User: What surface does this 70-residue minibinder cover on its target, an HTH crp-type domain-containing protein from Hyphomicrobiales?

Target: MRNASDVIRTVSRHTLAYMLFSISEMFRNYEEFDPMDLLIVHAILNANVINVMNDPALDEKFSSIHTVEPDAIKQGVSRAALSRFLSLPLETVRRRVAGLKRRKILAETKAGLIVTEQNAFRFGNNHELQKTNMLLLTKLLRDLKRAGISGPDDLSAAKFAVAAKEAK

Starting binder: SAVERAIEFARKEIKGVNSKVAKSLFVSIEILASEPDLDEYDIALIKHLLRRLMRKYFGLSEEETEKKLS

The two are predicted to dock like this:
């Protein structure tokens, strides 16, 4: 279980389980929202904080469960970009965004759509969801470790590349 | 085990609960608990979800909930 090709299906099963339990938890925590609206909102949240994720100083500043990224630092995202990323028809994205704007969940800036910092606390800083996701991530890491996967080197293409070179 | 007894209790109580969210949560608990060789981290996750089910949807107090999980 040290060769990447020997473990790929085991890894896929564990990561699929993590994704499904995490998504189910999101749906339970936001039961008043349609699943497609939740998908769109979370895609916007992710796009809004790409610069935070890529800047260690900003990431550290906004790492705590008690801090929320201010609207001023958020990267906006377009309806077209959401449509391409999610593989949803543009008209579907337009309709859903219009509804979410009427509910005051989304706002429009010069650079595109944001989830406002008031609603980012509701969606992006939900303490119960975050605690459950930490527990689910812990389970994923331990399930992978029990399967012999302790880090990226157990999955790396370098192991595959070395094995292919030796097989000549 | 305490988790097995708590899940049996929840299985009976969930029948009287009119909430799709509660039923969805219980399904997640059942699937997680069905795995062989549960470790302490698996048990912690299952208990976390059971606490929410008991507190929020069965109406148990914190004390009653912890008694069911002990």
């Amino acid at each position: 279980m040290r060769n990447a090709s020997d473990v790929i299906r085991t890894v896929s099963r564990h990561t699929l389980a993590y994704m499904l339990f995490s998504i189910s938890e999101m749906f339970r925590n936001y039961e008043e929202f349609d699943p497609m609206d939740l998908l769109i909102v979370h895609a916007i949240l992710n796009a809004n904080v790409i610069n935070v994720m890529n800047d260690p100083a900003l990431d550290e500043k906004f790492s705590s469960i008690h801090t929320v990224e201010p609207d001023a630092i958020k990267q906006g995202v377009s309806r077209a970009a959401l449509s391409r990323f999610l593989s949803l028809p543009l008209e579907t994205v337009r309709r859903r965004v219009a509804g979410l704007k009427r509910r005051k969940i989304l706002a429009e800036t010069k650079a595109g759509l944001i989830v406002t910092e008031q609603n980012a606390f509701r969606f992006g800083n939900n303490h119960e969801l975050q605690k459950t996701n930490m527990l689910l991530l812990t389970k994923l890491l331990r399930d992978l470790k029990r399967a012999g996967i302790s880090g990226p080197d157990d999955l790396s293409a370098a192991k595959f590349a070395v094995a292919a070179k030796e097989a000549k | 085990s305490a988790v097995e007894r708590a899940i049996e209790f929840a299985r009976k109580e969930i029948k009287g609960v009119n909430s799709k969210v509660a039923k969805s949560l219980f399904v997640s608990i059942e699937i997680l608990a069905s795995e062989p060789d549960l470790d302490e981290y698996d048990i912690a996750l299952i208990k976390h979800l059971l606490r929410r089910l008991m507190r929020k949807y069965f109406g148990l107090s914190e004390e009653e909930t912890e008694k069911k999980l002990s």

Advisor: It covers a mostly helical face, where the target's nonpolar Phe21, Leu135 and Leu136 lie among charged side chains. The binder's second helix meets target Phe21 and Arg28, the following loop reaches target Lys139, Arg142 and Arg146, and the third helix runs along the target from Glu128 to Arg142.

None of these binders has been made or assayed; structures and binding effects alike are computed. Each step mutates the best design so far, called the reference, and is compared with it.

User: The first step is S24E/H48I. Binder Ser24, in helix 2, hydrogen-bonds to target Arg28, and binder His48, in helix 3, to target Glu128 and Thr132. Does this reduce affinity?

Advisor: Yes, predicted affinity decreases, so the reference stays. No reliable bound arrangement emerges. Isoleucine cannot reproduce histidine's side-chain hydrogen bonds, and glutamate may be too long despite a charge that complements arginine.

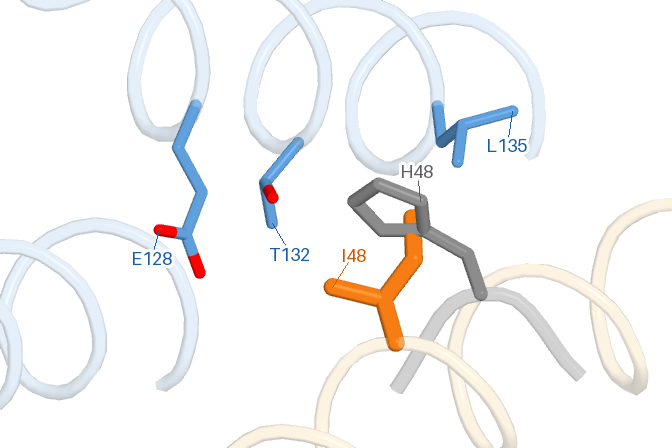
H48I beside target Glu128, Thr132 and Leu135, with the old side chain gray, the new one orange and target residues blue. Here and below, any dashes link polar atoms that lie close in one sampled model; the description keeps to bonds found in a majority of the models.

User: In helix 2, binder Leu25 rests against target Arg28, while binder Ser28 hydrogen-bonds to that arginine and touches target Phe21. Gain, loss or no change from L25Q/S28W?

Advisor: A predicted loss, and the pair is dropped. The binder's placement becomes uncertain. Tryptophan may crowd a site that fits serine, though glutamine could also weaken the nonpolar packing.

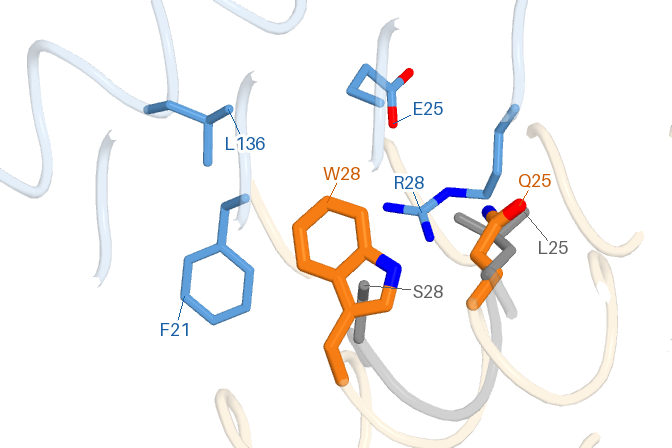
S28W and L25Q near target Phe21, Glu25, Arg28 and Leu136.

User: Binder Leu25 touches target Arg28. In helix 3, binder Tyr41 lies against target Thr138 and Arg142, and binder Leu49 grazes target Glu25 and Thr132. Any binding benefit from L25M/Y41D/L49F?

Advisor: Neither benefit nor harm is predicted, so the reference stands. Methionine and aspartate keep the old packing, the aspartate adds a salt bridge to target Arg142, and phenylalanine settles against target Thr132. However, binder Asp39 loses its bridge to that arginine, and binder His48 its bond to target Glu128. The gains and losses may cancel.

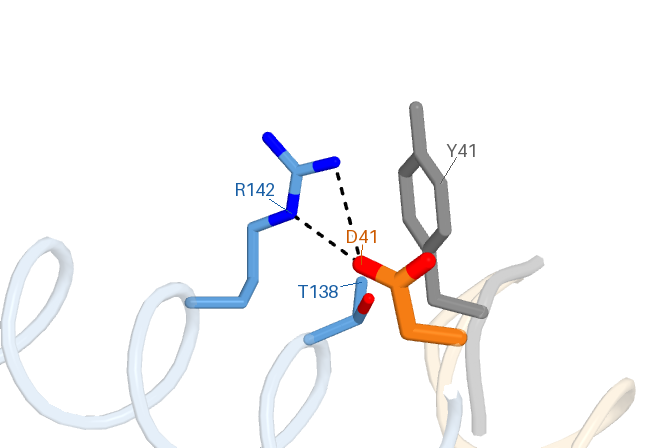
Y41D with target Thr138 and Arg142.

User: L25V/L32I/L45F replaces the binder leucine at target Arg28, another at target Phe21 and Lys139, and one in helix 3 at target Leu135 and Leu136. Is this a gain-of-binding variant?

Advisor: No, it is predicted to lose binding and is set aside. There is no dependable complex to inspect. All the replacements are hydrophobic, which suggests that shape matters at one or more of these sites.

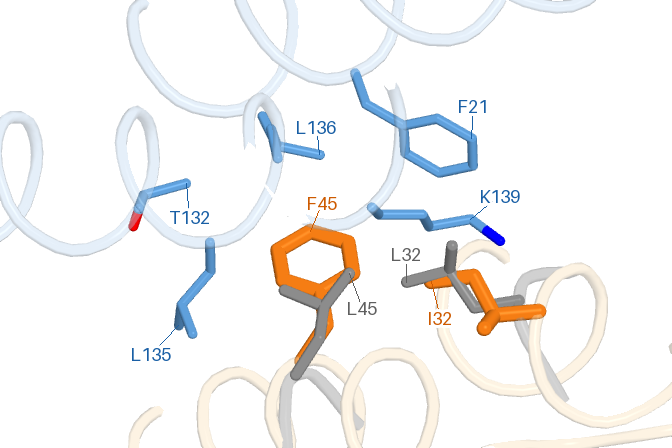
L45F and L32I among target Phe21, Leu135, Leu136 and Lys139.

User: Binder Ser24 bonds to target Arg28, binder Tyr41 meets target Thr138 and Arg142, and binder Arg52, in helix 3, forms salt bridges with target Glu25 and Glu128. Does S24E/Y41D/R52F reduce affinity?

Advisor: Yes, modelled affinity falls, leaving the reference in place. The new contacts are uncertain, but phenylalanine cannot pair with the glutamates as arginine does. S24E, shared with the first step, is also a suspect.

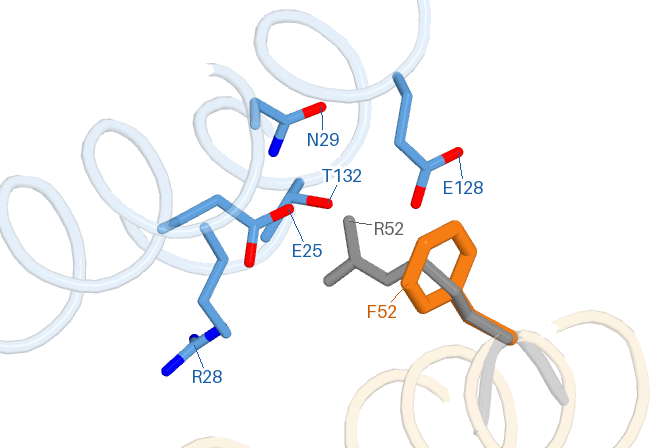
R52F, laid onto the earlier design's pose, near target Glu25, Arg28, Glu128 and Thr132.

User: Binder Val21, in helix 2, leans on target Arg28 and Glu31, and binder Ser28 contacts target Phe21 and Arg28. Gain, loss or no change from V21N/S28V?

Advisor: Essentially no change is predicted, and neither is kept. Asparagine adds a hydrogen bond to target Glu31. The new valine still touches target Phe21 but lacks serine's bond to the arginine, and binder Ile31 loses contact with that phenylalanine. It may be an even trade.

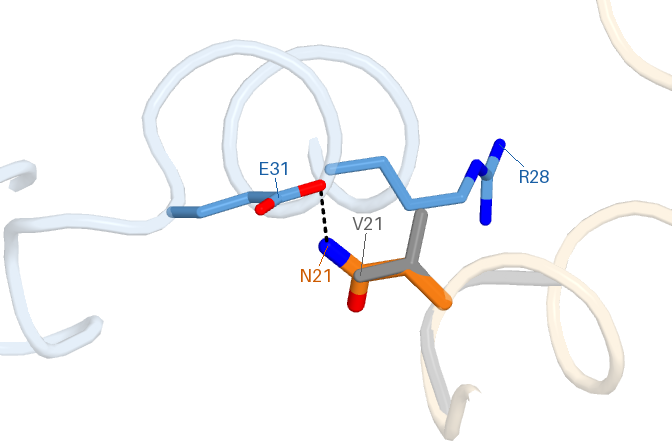
V21N beside target Arg28 and Glu31.

User: Binder Val21 meets target Arg28 and Glu31, while binder Ile31, further along helix 2, meets target Phe21. Any binding benefit from V21A/I31L?

Advisor: No benefit and no harm in the prediction, so the reference is unchanged. Both replacements keep the same partners, suggesting some latitude in nonpolar shape here.

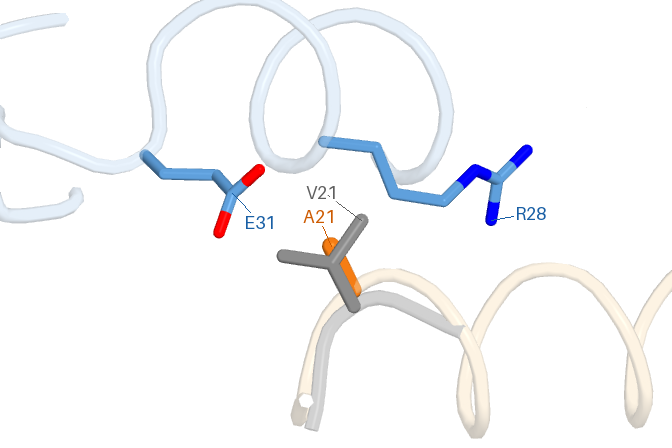
V21A with target Arg28 and Glu31.

User: V21A/L49F shortens the binder valine at target Arg28 and Glu31, and enlarges the leucine that only skims target Glu25 and Thr132. Should it count as a gain-of-binding variant?

Advisor: Yes, it shows a large predicted gain and becomes the reference. Alanine keeps valine's partners, and phenylalanine sits against target Thr132, perhaps filling spare room. Binder Asp42 gains a salt bridge to target Arg142, and binder Arg52 a hydrogen bond to target Thr132. Each mutation also appears in a neutral combination, so neither earns the credit alone.

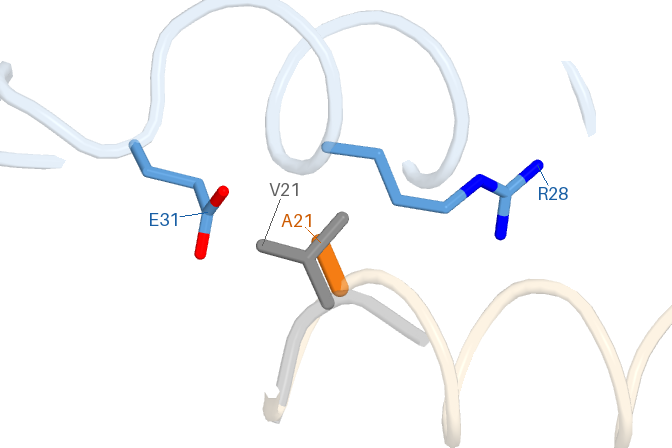
V21A next to target Arg28 and Glu31.

User: Binder Ser28 contacts target Phe21 and Arg28. In helix 3, binder Asp42 pairs with target Lys139 and Arg142, and binder Leu45 nestles against target Leu135 and Leu136. Does S28V/D42R/L45Y reduce affinity?

Advisor: Yes, predicted affinity drops sharply, and the set is discarded. No trustworthy placement is found. Arginine probably repels the basic residues that aspartate attracts, and tyrosine may fit poorly against the leucines.

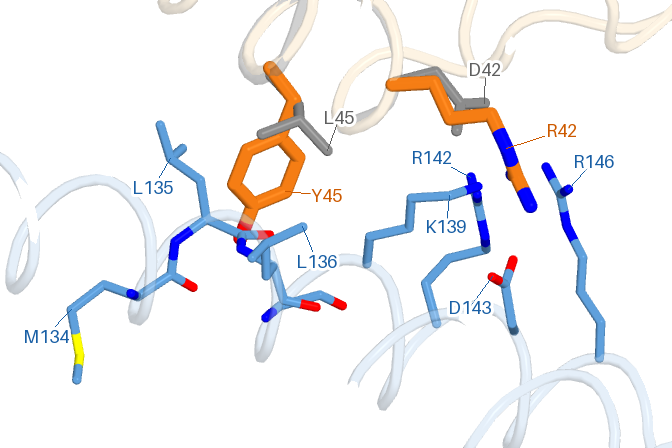
L45Y and D42R, laid onto the earlier design's pose, near target Leu135, Leu136, Lys139 and Arg142.

User: Binder Tyr41 touches target Thr138 and Arg142, nearby binder Ala44 hardly reaches target Leu135, and binder Glu62, in helix 4, has no lasting target contact. Gain, loss or no change from Y41H/A44K/E62D?

Advisor: A predicted gain, making this the reference. Histidine keeps tyrosine's partners, and also touches target Leu135 and Lys139 and hydrogen-bonds to their backbone. Lysine lies against target Leu135. The bonds newly acquired by binder Asp42 and Arg52 disappear, but a closer fit along this helix may outweigh that. The mutations' separate shares are unknown.

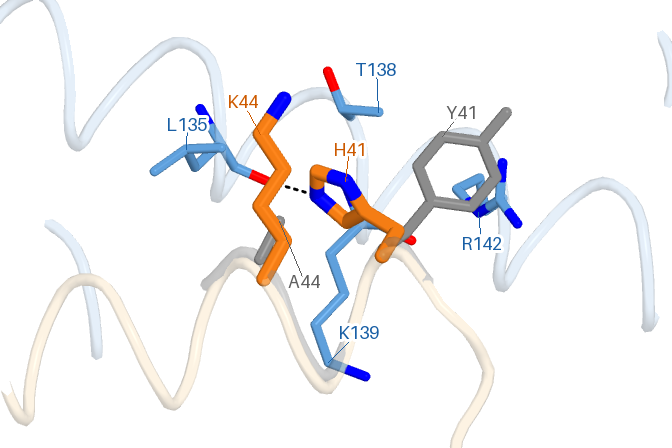
Y41H and A44K with target Leu135, Thr138, Lys139 and Arg142.

User: Binder Ser24 bonds to target Arg28, and binder Leu45 now touches target Lys139 as well as Leu135 and Leu136. Any binding benefit from S24T/L45Q?

Advisor: None. It is a major predicted liability and is not kept. The bound geometry is unresolved. Glutamine would bring a polar amide into a nonpolar patch, and threonine's extra methyl may crowd the arginine.

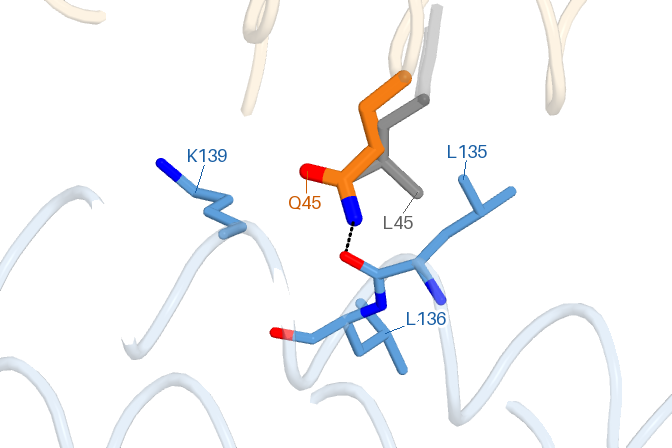
L45Q beside target Leu135, Leu136 and Lys139.

User: Binder Ser28 meets target Phe21 and Arg28, binder His41 bonds to the target backbone, and binder Phe49 rests on target Thr132. Is S28T/H41Y/F49L a gain-of-binding variant?

Advisor: No, computed binding is far weaker, so the reference holds. Threonine preserves serine's contacts, but tyrosine retains only target Arg142, and leucine scarcely reaches target Thr132. The two reversions therefore seem the likelier cause.

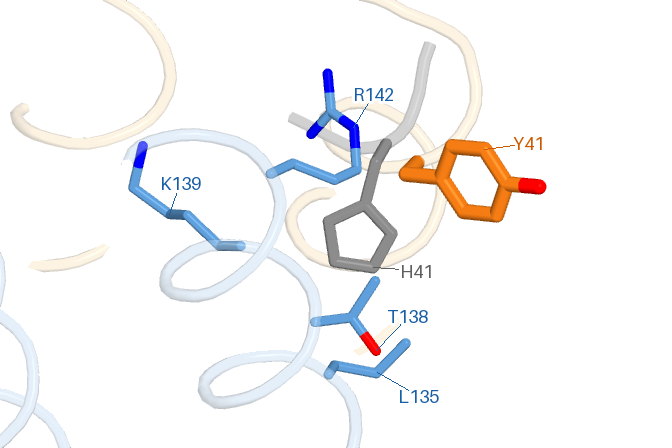
H41Y with target Leu135, Thr138, Lys139 and Arg142.

User: Binder Ser24 and Ser28 both hydrogen-bond to target Arg28, while the binder's loop residue Asp39 pairs with target Arg142 and Arg146. Does S24Q/S28Y/D39Q reduce affinity?

Advisor: Yes, expected affinity falls steeply, and nothing carries forward. The binder cannot be placed with confidence. Larger side chains may crowd target Arg28, and a neutral glutamine in the loop cannot form aspartate's salt bridges.

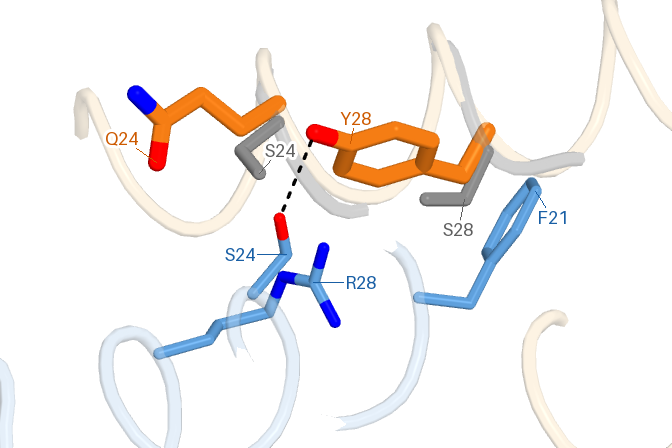
S28Y and S24Q near the target's Phe21, Ser24 and Arg28.

User: Binder Ala21, Leu25 and Ser28 all touch target Arg28, with the alanine also reaching target Glu31 and the serine target Phe21. Gain, loss or no change from A21K/L25W/S28E?

Advisor: A large predicted loss, so the reference remains. Lysine and tryptophan still touch the arginine, though contact with target Glu31 goes. Glutamate even forms a salt bridge with target Arg28 and a hydrogen bond to the target's own Ser24. These contacts do not explain so large a loss.

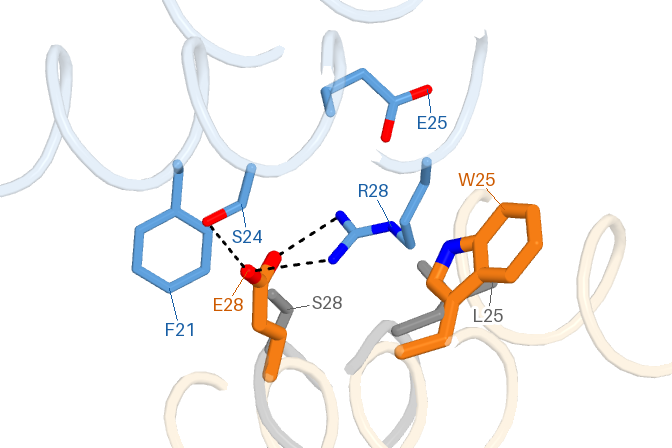
S28E and L25W among target Phe21, Ser24, Glu25 and Arg28.

User: Binder Glu35, in the loop, and binder Asp42 both pair with target Lys139 while sitting near the like charge of target Asp143. Any binding benefit from E35M/D42Y?

Advisor: None. The pair is predicted to do severe harm and is dropped. Methionine finds no stable partner, while tyrosine touches both target residues and hydrogen-bonds to the aspartate. The salt bridges vanish, as do binder His41's backbone bonds, which probably outweighs any relief from repulsion.

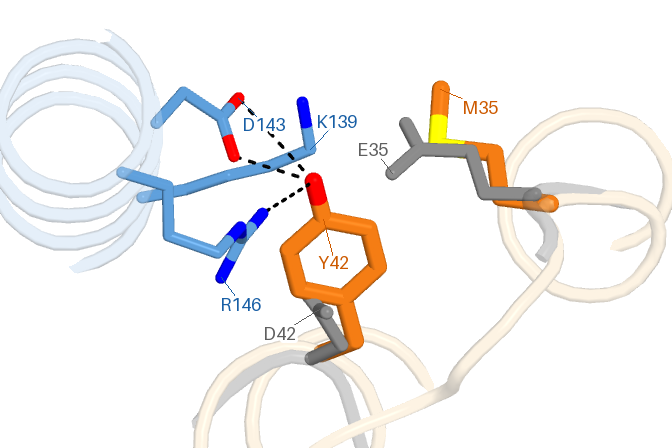
D42Y and E35M with target Lys139, Asp143 and Arg146.

User: Binder Ile31 touches target Phe21, whereas binder Arg5, in helix 1, and Arg55, in helix 3, make no persistent target contact. Should R5K/I31L/R55K count as a gain-of-binding variant?

Advisor: Yes, it gains predicted binding and becomes the reference. Leucine stays against target Phe21, neither lysine engages the target steadily, and binder Arg52 regains its bond to target Thr132. The contacts offer no clear explanation, especially as I31L is neutral when paired with V21A.

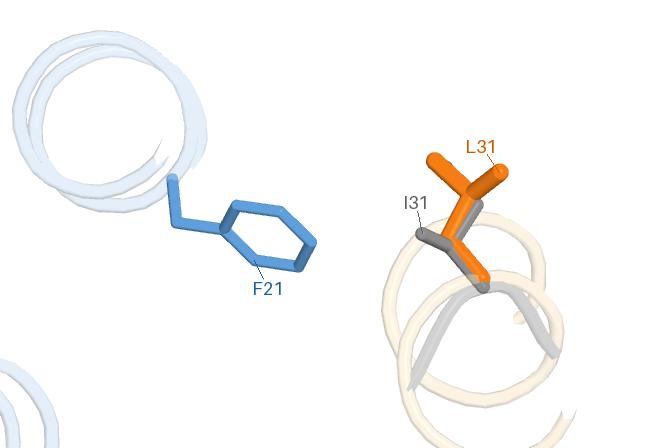
I31L beside target Phe21.

User: Binder Leu25 lies on target Arg28, binder His41 bonds to the backbone of target Leu135 and Lys139, and binder Arg52 engages target Glu25, Glu128 and Thr132. Does L25D/H41Y/R52H reduce affinity?

Advisor: Yes, modelled affinity decreases greatly, and the reference stays. Aspartate only brushes target Arg28, tyrosine lacks the backbone bond to target Lys139, and the new histidine just grazes target Glu128. Being shorter than arginine and mostly uncharged, that histidine probably cannot sustain the salt bridges, though all three mutations may contribute.

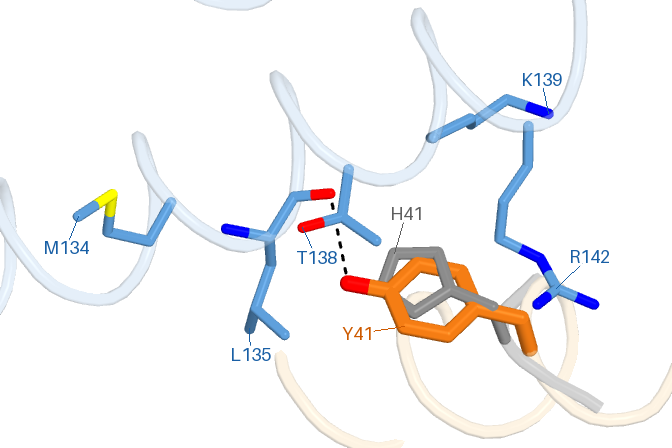
H41Y near target Leu135, Thr138, Lys139 and Arg142.

User: Binder Ala21 touches target Arg28 and Glu31, while binder His48 now lies against target Lys131 and Leu135 and bonds to target Thr132. Gain, loss or no change from A21E/H48E?

Advisor: A predicted loss, so the pair is not adopted. Binder Glu48 gains a salt bridge to target Lys131, and binder Glu40 one to target Arg142. However, histidine's bond to target Thr132 is gone, and binder Glu21 sits near the like-charged target Glu31. Those costs may exceed the value of the new bridges.

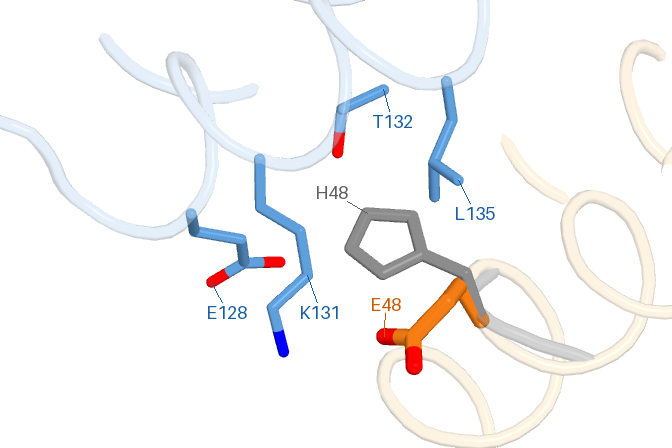
H48E with target Glu128, Lys131, Thr132 and Leu135.

User: Which design comes out best overall?

Advisor: The one combining V21A/L49F, Y41H/A44K/E62D and R5K/I31L/R55K. It is predicted to bind far better than the start, with a confidently modelled interface.

Final binder: SAVEKAIEFARKEIKGVNSKAAKSLFVSIELLASEPDLDEHDIKLIKHFLRRLMKKYFGLSDEETEKKLS

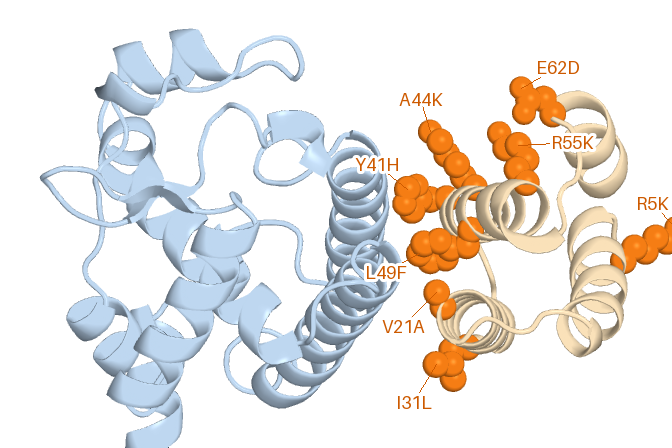
The whole final complex, with the target pale blue, the binder pale orange and side chains that differ from the start as orange spheres.

User: What does this target want from a binder?

Advisor: The mutations come in groups, so preferences at single positions are inferences. On binder helix 2, the predictions favor small residues around target Arg28, namely binder Ala21 and the hydrogen-bonding Ser24 and Ser28, alongside nonpolar Leu25. Valine is tolerated at binder position 28 in one combination. Binder Leu31 and Leu32 cover target Phe21.

They also favor acidic binder Glu35, Asp39 and Asp42 facing target Lys139, Arg142 and Arg146, and a long, basic binder Arg52 facing target Glu25 and Glu128. Along helix 3, binder His41 bonds to the target backbone, binder Lys44 and nonpolar Leu45 cover target Leu135, and binder His48 and Phe49 give target Thr132 a hydrogen bond and aromatic packing.

The predictions disfavor combinations that replace binder Ser24, Leu45 or His48, put bulky or charged residues at binder position 28, place a charge at binder position 21, restore binder Tyr41, or remove the charged residues behind the established salt bridges. An added salt bridge does not by itself signal better predicted binding.